The target is a tetratricopeptide repeat domain protein from Bacteroidota.

Target sequence: MRELQQRVEAFPEDPFWPHALGLELMSQERWEEAEAAFREALRRDPRHHPTHYQLGILYEKLGREAEAIAILREGMHLAEDARDLALLRDFRSKLVLYLGLDES

Starting antibody Fv, numbered sequentially along each chain: VH: QVQLVQSGGEVKKPGASVKVSCKASGYTFTNYALSWVRQAPGQGLEWMGWILPRKGKTNYEQKFQGRVTMTTDTSTGTAYMELRSLTSDDTAVYYCARDFIDTGGVAYGSALDVWGQGTTVTVSS VL: DIQLTQSPDSLAVSLGERATINCKSSQSVYHEELEQNNLAWYQQKPGQPPKLLIYWAWARESGVPDRFSGSGSGTDFTLTISSLQAEDVAVYYCQQASNGRITFGGGTKVDIK

Co-folded model of the target and the binder:
């Protein structure tokens, strides 16, 4: 934990370190702190799609369905803009899963 | 590699039932929907229904309601389609096909990316 | 029920020329929340199962040659083979997956002229 916090401070423009911190906080079930870390990652780079994906998972765990869907849709747009089919499939799969879209 | 292997061809009399198996390998069986699709000789593709293996939820095409049962055995990664009260109109090749999206087993997607080799069922007196 | 109408029923195209197959749905297959058209294209050769070519109306499946492309939205969709090859002789099907139900088009047979 301390090493991650030190890296976040040492590399203030890199979204990787606050994203990694968010993952560690999620594993410890420290949800509010995890969200704050992920939001810092997106403040550093709004196009950091791994953070969009993880925020989607976090919001779903917390029952914040509307926020989960919104952040995953943003990630879907990033993947489509990049023409990254594997990534686009990942985001759409989570959206299908969390929305129950096919009346299943 | 992702693969669907179906049971062998069958010859049945009118009024009988047939149960076709579809053995999946190379992926997490419970996370993907499976469809059954048939094709009569010289005809197009006809969707019969899908199953969500995790909980066994099914959605059957109206034409087959009451005659079809789709099941899975998650311990072996095998899907089954049973069609009852066969007539000569049921003579076809029967395919199982996997939906292309991992939904954690709670929904289906929009395309069928892996297909079994097909099982020929012939209904004749 | 969403019906898919393919046209033409068959076509013959010279080697190296463009083949165009149309698919029209009776209702939109566009999914608002996913921002995608739930339309796929399949190739089927005699004695073989169908093979997925295109999903989401435009996305080419892995291993499918670049000469295959899909376009369209809502109700009108097109599969294009930009330079027909001998191995492309097959029947082509469109497929939709809206509202928990799957429907196939009637198929289009493509032959070499």
């Amino acid at each position: 934990m301390r090493e991650l916090q030190q890296r976040v401070e040492a590399f203030p423009e890199d979204p990787f370190w606050p994203h990694a911190l968010g993952l560690e906080l999620m594993s410890q079930e420290r949800w509010e702190e995890a969200e704050a870390a992920f939001r810092e990652a997106l403040r550093r780079d709004p196009r950091h799609h791994p953070t969009h994906y993880q925020l989607g998972i976090l919001y779903e765990k917390l029952g914040r369905e509307a926020e989960a869907i919104a952040i995953l849709r943003e990630g879907m747009h990033l993947a489509e803009d990049a023409r990254d089919l594997a990534l686009l499939r990942d985001f759409r799969s989570k959206l299908v899963l969390y929305l129950g879209l096919d009346e299943s | 590699q992702v693969q669907l292997v179906q049971s062998g061809g069958e010859v049945k009399k009118p009024g009988a039932s047939v149960k076709v198996s579809c053995k999946a390998s190379g992926y997490t069986f419970t996370n993907y929907a499976l469809s059954w699709v048939r094709q009569a000789p010289g005809q197009g593709l006809e969707w019969m229904g899908w199953i969500l293996p995790r909980k066994g939820k099914t959605n059957y095409e109206q034409k087959f309601q009451g005659r079809v049962t789709m099941t899975t055995d998650t311990s072996t990664g095998t899907a089954y389609m049973e069609l009852r009260s066969l007539t000569s109109d049921d003579t076809a090749v029967y395919y199982c096909a996997r939906d292309f999206i991992d939904t954690g087993g709670v929904a289906y997607g929009s395309a069928l990316d892996v297909w079994g080799q097909g099982t020929t069922v012939t209904v004749s007196s | 029920d969403i019906q898919l109408t393919q046209s033409p029923d068959s076509l013959a195209v010279s080697l190296g020329e463009r083949a165009t197959i149309n698919c029209k749905s009776s209702q939109s297959v566009y999914h608002e929340e996913l921002e995608q058209n739930n339309l796929a294209w399949y190739q089927q050769k005699p004695g073989q199962p169908p093979k997925l070519l295109i999903y989401w109306a435009w996305a080419r499946e892995s291993g499918v040659p670049d000469r295959f492309s899909g376009s369209g939205s809502g109700t009108d969709f097109t599969l294009t083979i930009s330079s027909l090859q001998a191995e492309d002789v097959a029947v082509y099907y469109c497929q939709q997956a809206s509202n928990g139900r799957i429907t196939f088009g009637g198929g289009t047979k493509v032959d070499i002229k």

All structures and outcomes here are computed, so every statement about binding is a prediction rather than a measurement.

## Design 1: heavy Tyr108, light Leu34

Heavy Tyr108 to Asn replaces a CDR-H3 ring resting on target Asp102. Light Leu34 to Phe alters a CDR-L1 residue that sits against target Leu95, Val96 and Leu101 and hydrogen-bonds to Arg92 through its backbone. The pair comes out far behind the starting sequence in the prediction. No reliable pose emerges, and either lost packing or crowding could be responsible.

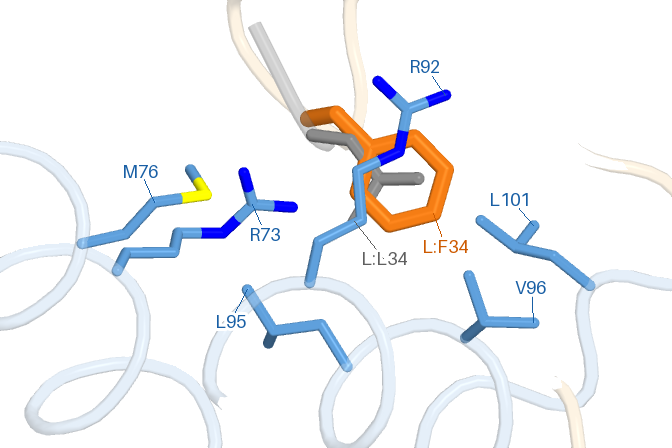
Light Leu34 to Phe near target Arg92, Leu95, Val96 and Leu101, with the old side chain gray, the new one orange and the target blue. Only one of the repeated predictions is pictured each time, with dashes for its possible hydrogen bonds; only those that persist from model to model count as bonds in the text.

## Design 2: heavy Asp102, light Leu34

Light Leu34 to Phe now accompanies heavy Asp102 to Asn, at a residue that only grazes target Ser93. Binding is predicted to weaken greatly, again without a dependable pose. Suspicion falls on the shared phenylalanine, possibly too bulky for its hydrophobic patch, though it is never tested alone.

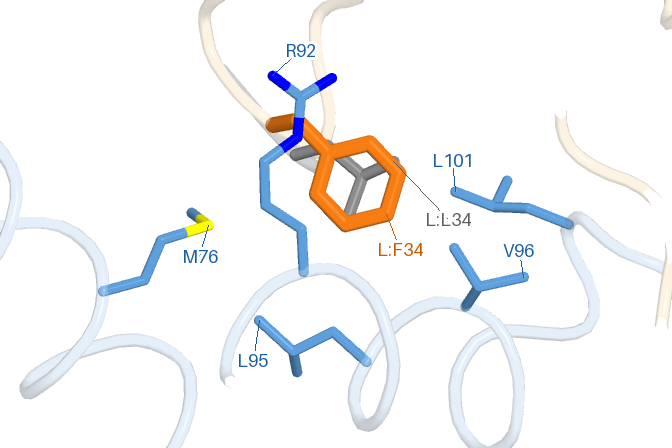
Light Leu34 to Phe beside target Leu95, Val96 and Leu101.

## Design 3: light Trp56

Light Trp56 to Ile removes a CDR-L2 ring lying against target Leu88, Arg89 and Arg92. This is expected to hurt. Isoleucine merely brushes target Glu80, and despite new contacts elsewhere, light Glu33 loses its salt bridge to target Arg73. The broad indole probably covers the leucine and arginine side chains as a smaller, branched residue cannot.

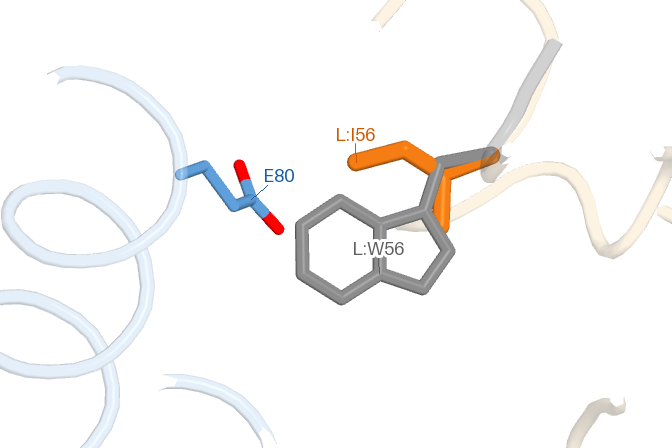
Light Trp56 to Ile near target Glu80, with the old binder overlaid on the new pose.

## Design 4: light Gly100

Light Gly100 to Arg adds a side chain at a CDR-L3 position with no lasting target contact. The design comes out ahead in the prediction and becomes the parent sequence. Arginine hydrogen-bonds to the backbone of target Asp102, and its length and positive charge likely suit this acidic loop.

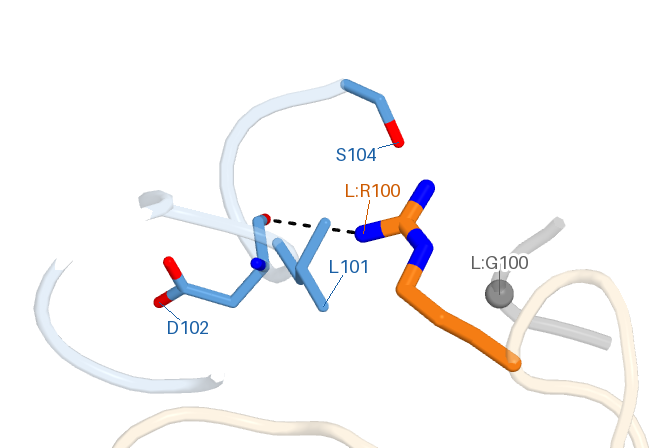
Light Gly100 to Arg near target Leu101, Asp102 and Ser104.

## Design 5: light Glu33 and Leu34

Light Glu33 to Arg reverses a charge paired with target Arg73, while light Leu34 to Ile reshapes the contact with target Leu95, Val96 and Leu101. Together they are expected to hurt badly. The model finds no convincing pose. Repulsion between arginines is plausible, but isoleucine's different branching may also matter.

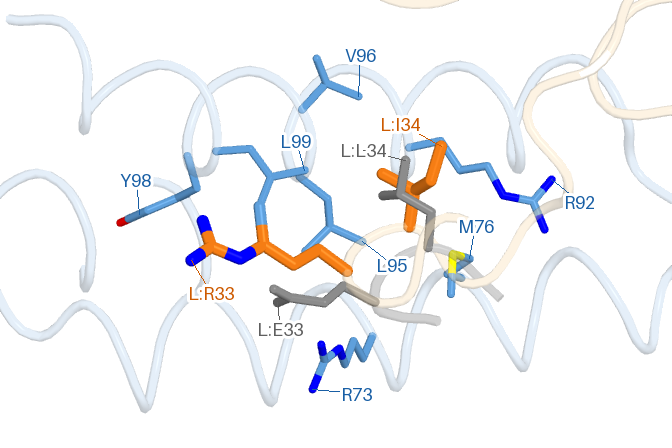
Light Glu33 to Arg and Leu34 to Ile near target Arg73, Leu95 and Val96.

## Design 6: heavy Val106, light Tyr55

Heavy Val106 to Met lengthens a CDR-H3 residue touching target Leu97 and Asp102. Light Tyr55 to Gln replaces a framework residue hydrogen-bonded to target Arg89. In the prediction, this design falls far behind the parent sequence. The pose shifts: methionine finds no steady partner, glutamine meets target Leu85, and CDR-H3 loses contacts with target Ser93 and Val96. Either mutation could drive the movement.

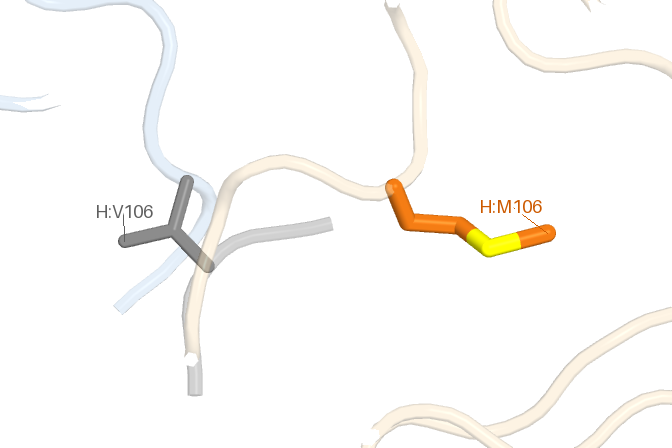
Heavy Val106 to Met, with the old binder overlaid on the new pose and no target residue close enough to draw.

## Design 7: light Trp58

Light Trp58 to Phe shrinks a CDR-L2 ring spanning target Glu80, Arg83, Leu85 and Leu88. This single mutation is predicted to weaken binding sharply, and no trustworthy pose remains. Aromatic character alone appears insufficient, so the site probably needs the whole indole.

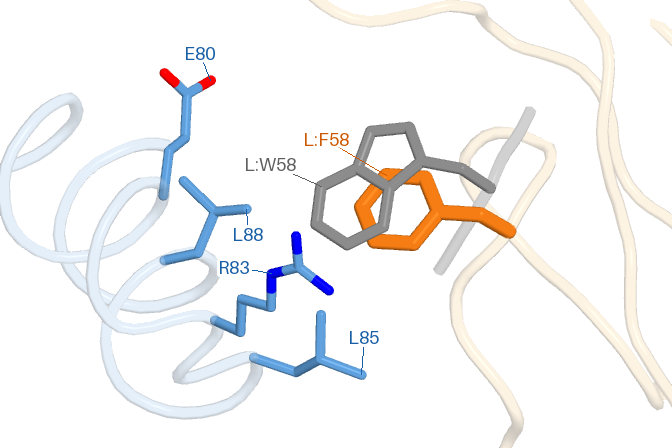
Light Trp58 to Phe among target Glu80, Arg83, Leu85 and Leu88.

## Design 8: heavy Val106, light Gln36

Heavy Val106 to Gly removes the side chain touching target Leu97 and Asp102. Light Gln36 to Phe replaces a CDR-L1 residue that leans on and hydrogen-bonds to target Arg92. The combination is predicted to strengthen binding, and both mutations join the parent sequence.

Phenylalanine keeps the packing on target Arg92, while glycine skims target Asp102, Glu103 and Ser104. Light Arg100 loses its hydrogen bond, but heavy Trp50 and Lys57 now reach target Glu103, the lysine through a salt bridge. Glycine may make room for this loop, although the credit cannot be divided.

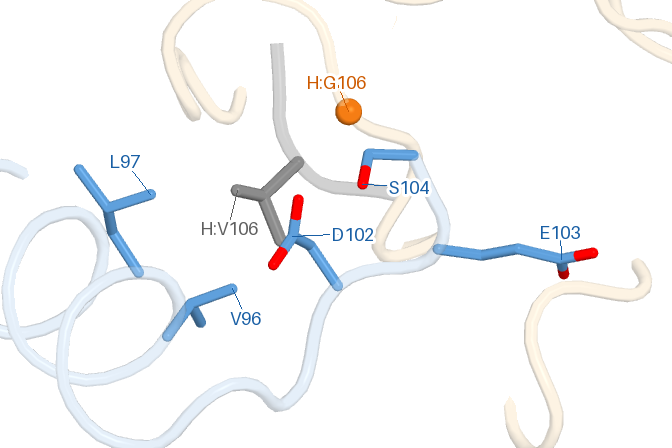
Heavy Val106 to Gly near target Leu97, Asp102, Glu103 and Ser104.

## Design 9: heavy Phe100, light Arg60

Heavy Phe100 to Tyr adds a hydroxyl to the CDR-H3 ring against target Arg89, and light Arg60 to Ser shortens a residue just reaching target Leu85. The pair comes out behind in the prediction. Both contacts persist, while heavy Tyr108 leaves target Leu101 and polar contacts form elsewhere. These changes offer no clear explanation.

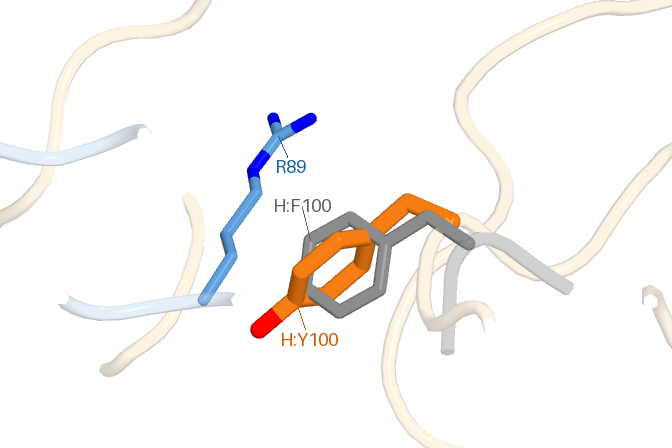
Heavy Phe100 to Tyr beside target Arg89.

## Design 10: heavy Phe100 and Ala107

Heavy Phe100 to Leu removes the ring on target Arg89. Heavy Ala107 to Pro alters a residue whose backbone hydrogen-bonds to that of target Glu103. These mutations are expected to hurt. Leucine hardly reaches the arginine, proline makes no stable contact, and heavy Trp50 and Lys57 lose target Glu103. Proline's missing amide hydrogen and restricted backbone may contribute, as may the lost ring.

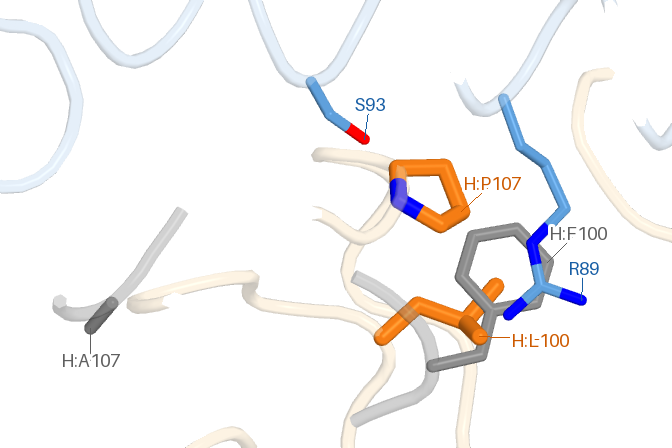
Heavy Phe100 to Leu and Ala107 to Pro near target Arg89 and Ser93, with the old binder overlaid on the new pose.

## Design 11: light Leu34 and Ala59

Light Leu34 to Tyr enlarges the residue against target Leu95 and Leu101, and light Ala59 to Tyr enlarges the one against target Leu85. The prediction puts this design far behind, with no credible pose. Either ring could crowd a close hydrophobic contact.

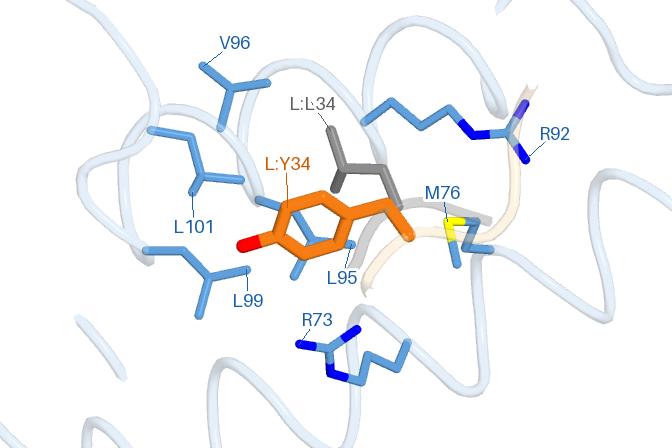
Light Leu34 to Tyr near target Arg92, Leu95 and Leu101, with the variant overlaid on the earlier pose.

## Design 12: light Tyr30 and Glu33

Light Tyr30 to Ala trims a residue with no consistent target contact. Light Glu33 to Leu removes an acid that touches target Leu101 and makes a backbone hydrogen bond to Arg73. Binding is predicted to weaken severely, and the pose is uncertain. As in Design 5, losing a negative charge near target Arg73 may be costly, though light Tyr30 could also support the loop's shape.

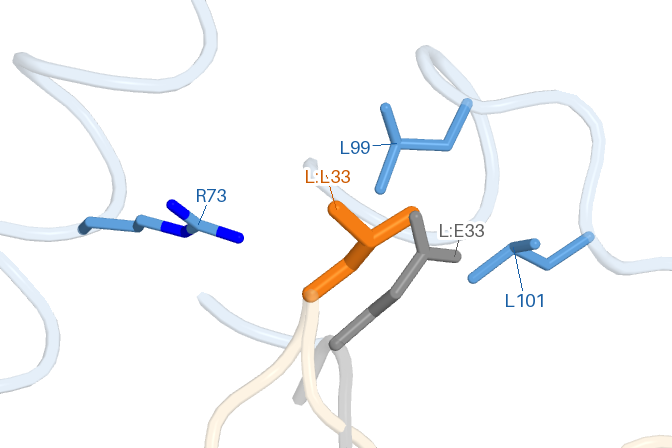
Light Glu33 to Leu near target Arg73, Leu99 and Leu101.

## Design 13: heavy Phe100 and Ala107

Heavy Phe100 to Trp enlarges the ring on target Arg89, while heavy Ala107 to Arg puts a long, charged side chain at the backbone link to target Glu103. This is expected to hurt a great deal. Tryptophan makes no lasting contact, and the new arginine presses against target Arg89, a likely source of repulsion. Heavy Trp50 and Lys57 also lose their packing on target Glu103.

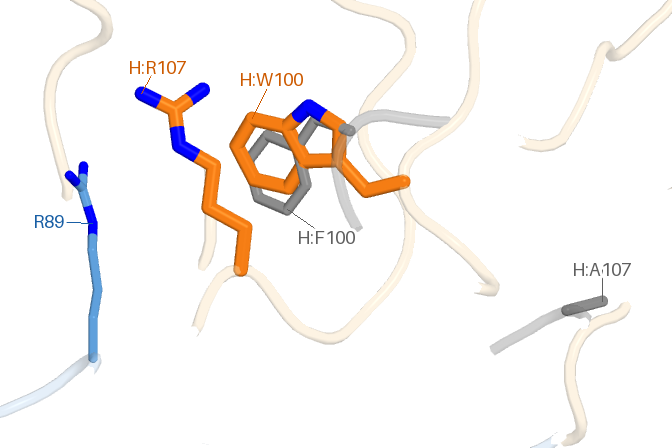
Heavy Phe100 to Trp and Ala107 to Arg near target Arg89, with the old binder overlaid on the new pose.

## Design 14: heavy Phe100 and Asp102

Heavy Phe100 to Gln makes the contact with target Arg89 polar, and heavy Asp102 to Tyr enlarges a residue at the edge of target Ser93. Against the parent sequence, the design comes out behind in the prediction. Glutamine hydrogen-bonds to target Arg89 and tyrosine grazes Ser104, but heavy Trp50 and Lys57 again stop packing on target Glu103. The new bond apparently does not offset the lost packing.

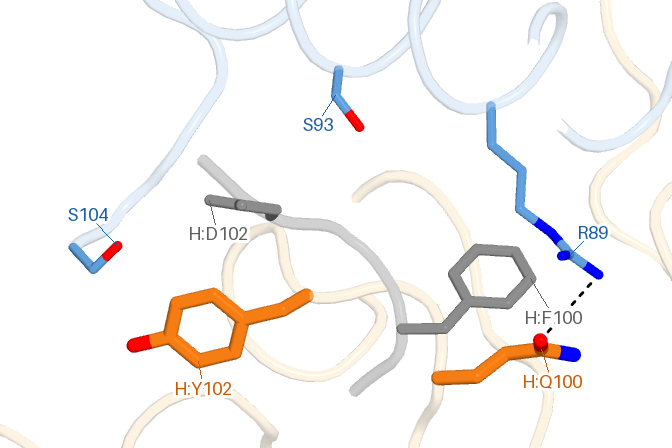
Heavy Phe100 to Gln and Asp102 to Tyr near target Arg89, Ser93 and Ser104.

## Design 15: heavy Ile101, light His31

Heavy Ile101 to Gln replaces a hydrophobic CDR-H3 residue against target Ser93, and light His31 to Gln changes one in faint contact with target Leu101. The pair is expected to help and enters the parent sequence. Heavy Gln101 lightly touches target Arg89, Arg92, Ser93 and Val96, light Gln31 holds no steady contact, and light Leu34 regains target Val96. Glutamine may suit the largely polar surroundings of heavy position 101, but the contacts explain little and neither mutation is isolated.

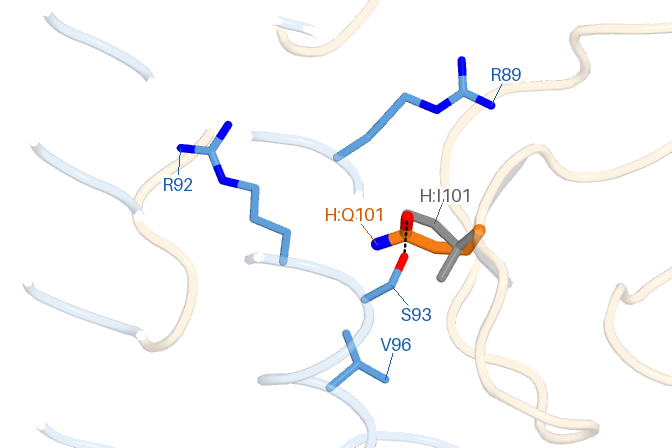
Heavy Ile101 to Gln near target Arg89, Arg92, Ser93 and Val96.

## Design 16: light Glu61

Light Glu61 to Asp shortens a CDR-L2 acid that by now scarcely reaches target Arg89. Predicted binding is essentially unchanged, and the mutation is not kept. Aspartate makes no steady contact, suggesting the position contributes little in this parent sequence.

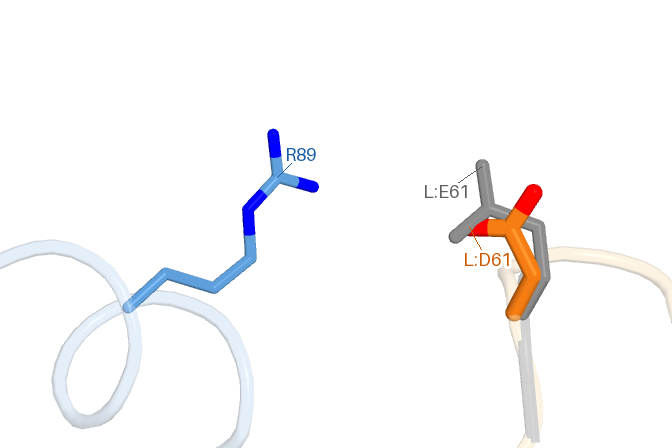
Light Glu61 to Asp near target Arg89.

## Design 17: light Leu34 and Phe36

Light Leu34 to Ala cuts back the side chain on target Leu95, Val96 and Leu101, while light Phe36 to Tyr adds a hydroxyl to the ring on target Arg92. Together they are predicted to weaken binding greatly. Alanine keeps only the backbone hydrogen bond to target Arg92. Tyrosine stays on that arginine and reaches target Val96, but heavy Tyr108 loses its packing and heavy Ala107 its backbone bond. An underfilled hydrophobic patch is the likelier cause, though the tyrosine may contribute.

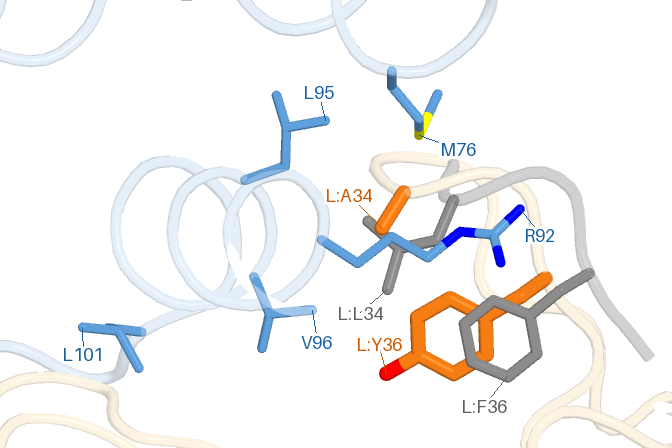
Light Leu34 to Ala and Phe36 to Tyr near target Arg92, Leu95, Val96 and Leu101.

## The resulting sequence

Design 15 is the best overall, coming out far ahead of the start in the prediction, with a confidently modeled interface. It carries heavy Ile101 to Gln and Val106 to Gly, plus light His31 to Gln, Gln36 to Phe and Gly100 to Arg.

Final sequence: VH: QVQLVQSGGEVKKPGASVKVSCKASGYTFTNYALSWVRQAPGQGLEWMGWILPRKGKTNYEQKFQGRVTMTTDTSTGTAYMELRSLTSDDTAVYYCARDFQDTGGGAYGSALDVWGQGTTVTVSS VL: DIQLTQSPDSLAVSLGERATINCKSSQSVYQEELEFNNLAWYQQKPGQPPKLLIYWAWARESGVPDRFSGSGSGTDFTLTISSLQAEDVAVYYCQQASNRRITFGGGTKVDIK

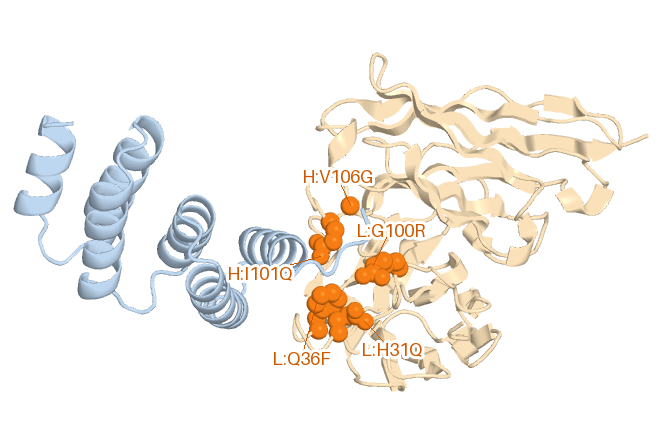
The final complex, with the target pale blue, the binder pale orange and side chains that differ from the start as orange spheres.

## What the predictions favor

On the target's helices, the predictions favor broad aromatic side chains. Light Trp56 covers target Leu88, Arg89 and Arg92, and light Trp58 covers target Glu80, Arg83, Leu85 and Leu88. Shrinking either one alone is expected to hurt. Heavy Phe100 and light Tyr55 add rings at target Arg89, as light Phe36 does at target Arg92.

The patch of target Leu95, Val96 and Leu101 seems to prefer leucine at light position 34, with heavy Tyr108 alongside. Target Arg73 appears to want the acid of light Glu33, while light Glu35 holds target Met76 and His77. Every replacement of light Glu33, light Leu34 or heavy Phe100 comes out behind in the prediction, though always with a second mutation present.

At the target's acidic loop around Asp102 and Glu103, the predictions favor positive side chains, with light Arg100 the only isolated gain and heavy Lys57 supplying a salt bridge. Small residues at heavy 106 and 107 probably let that loop approach. They argue against proline at heavy 107, extra bulk at light 34, and positive charge facing target Arg73 or Arg89.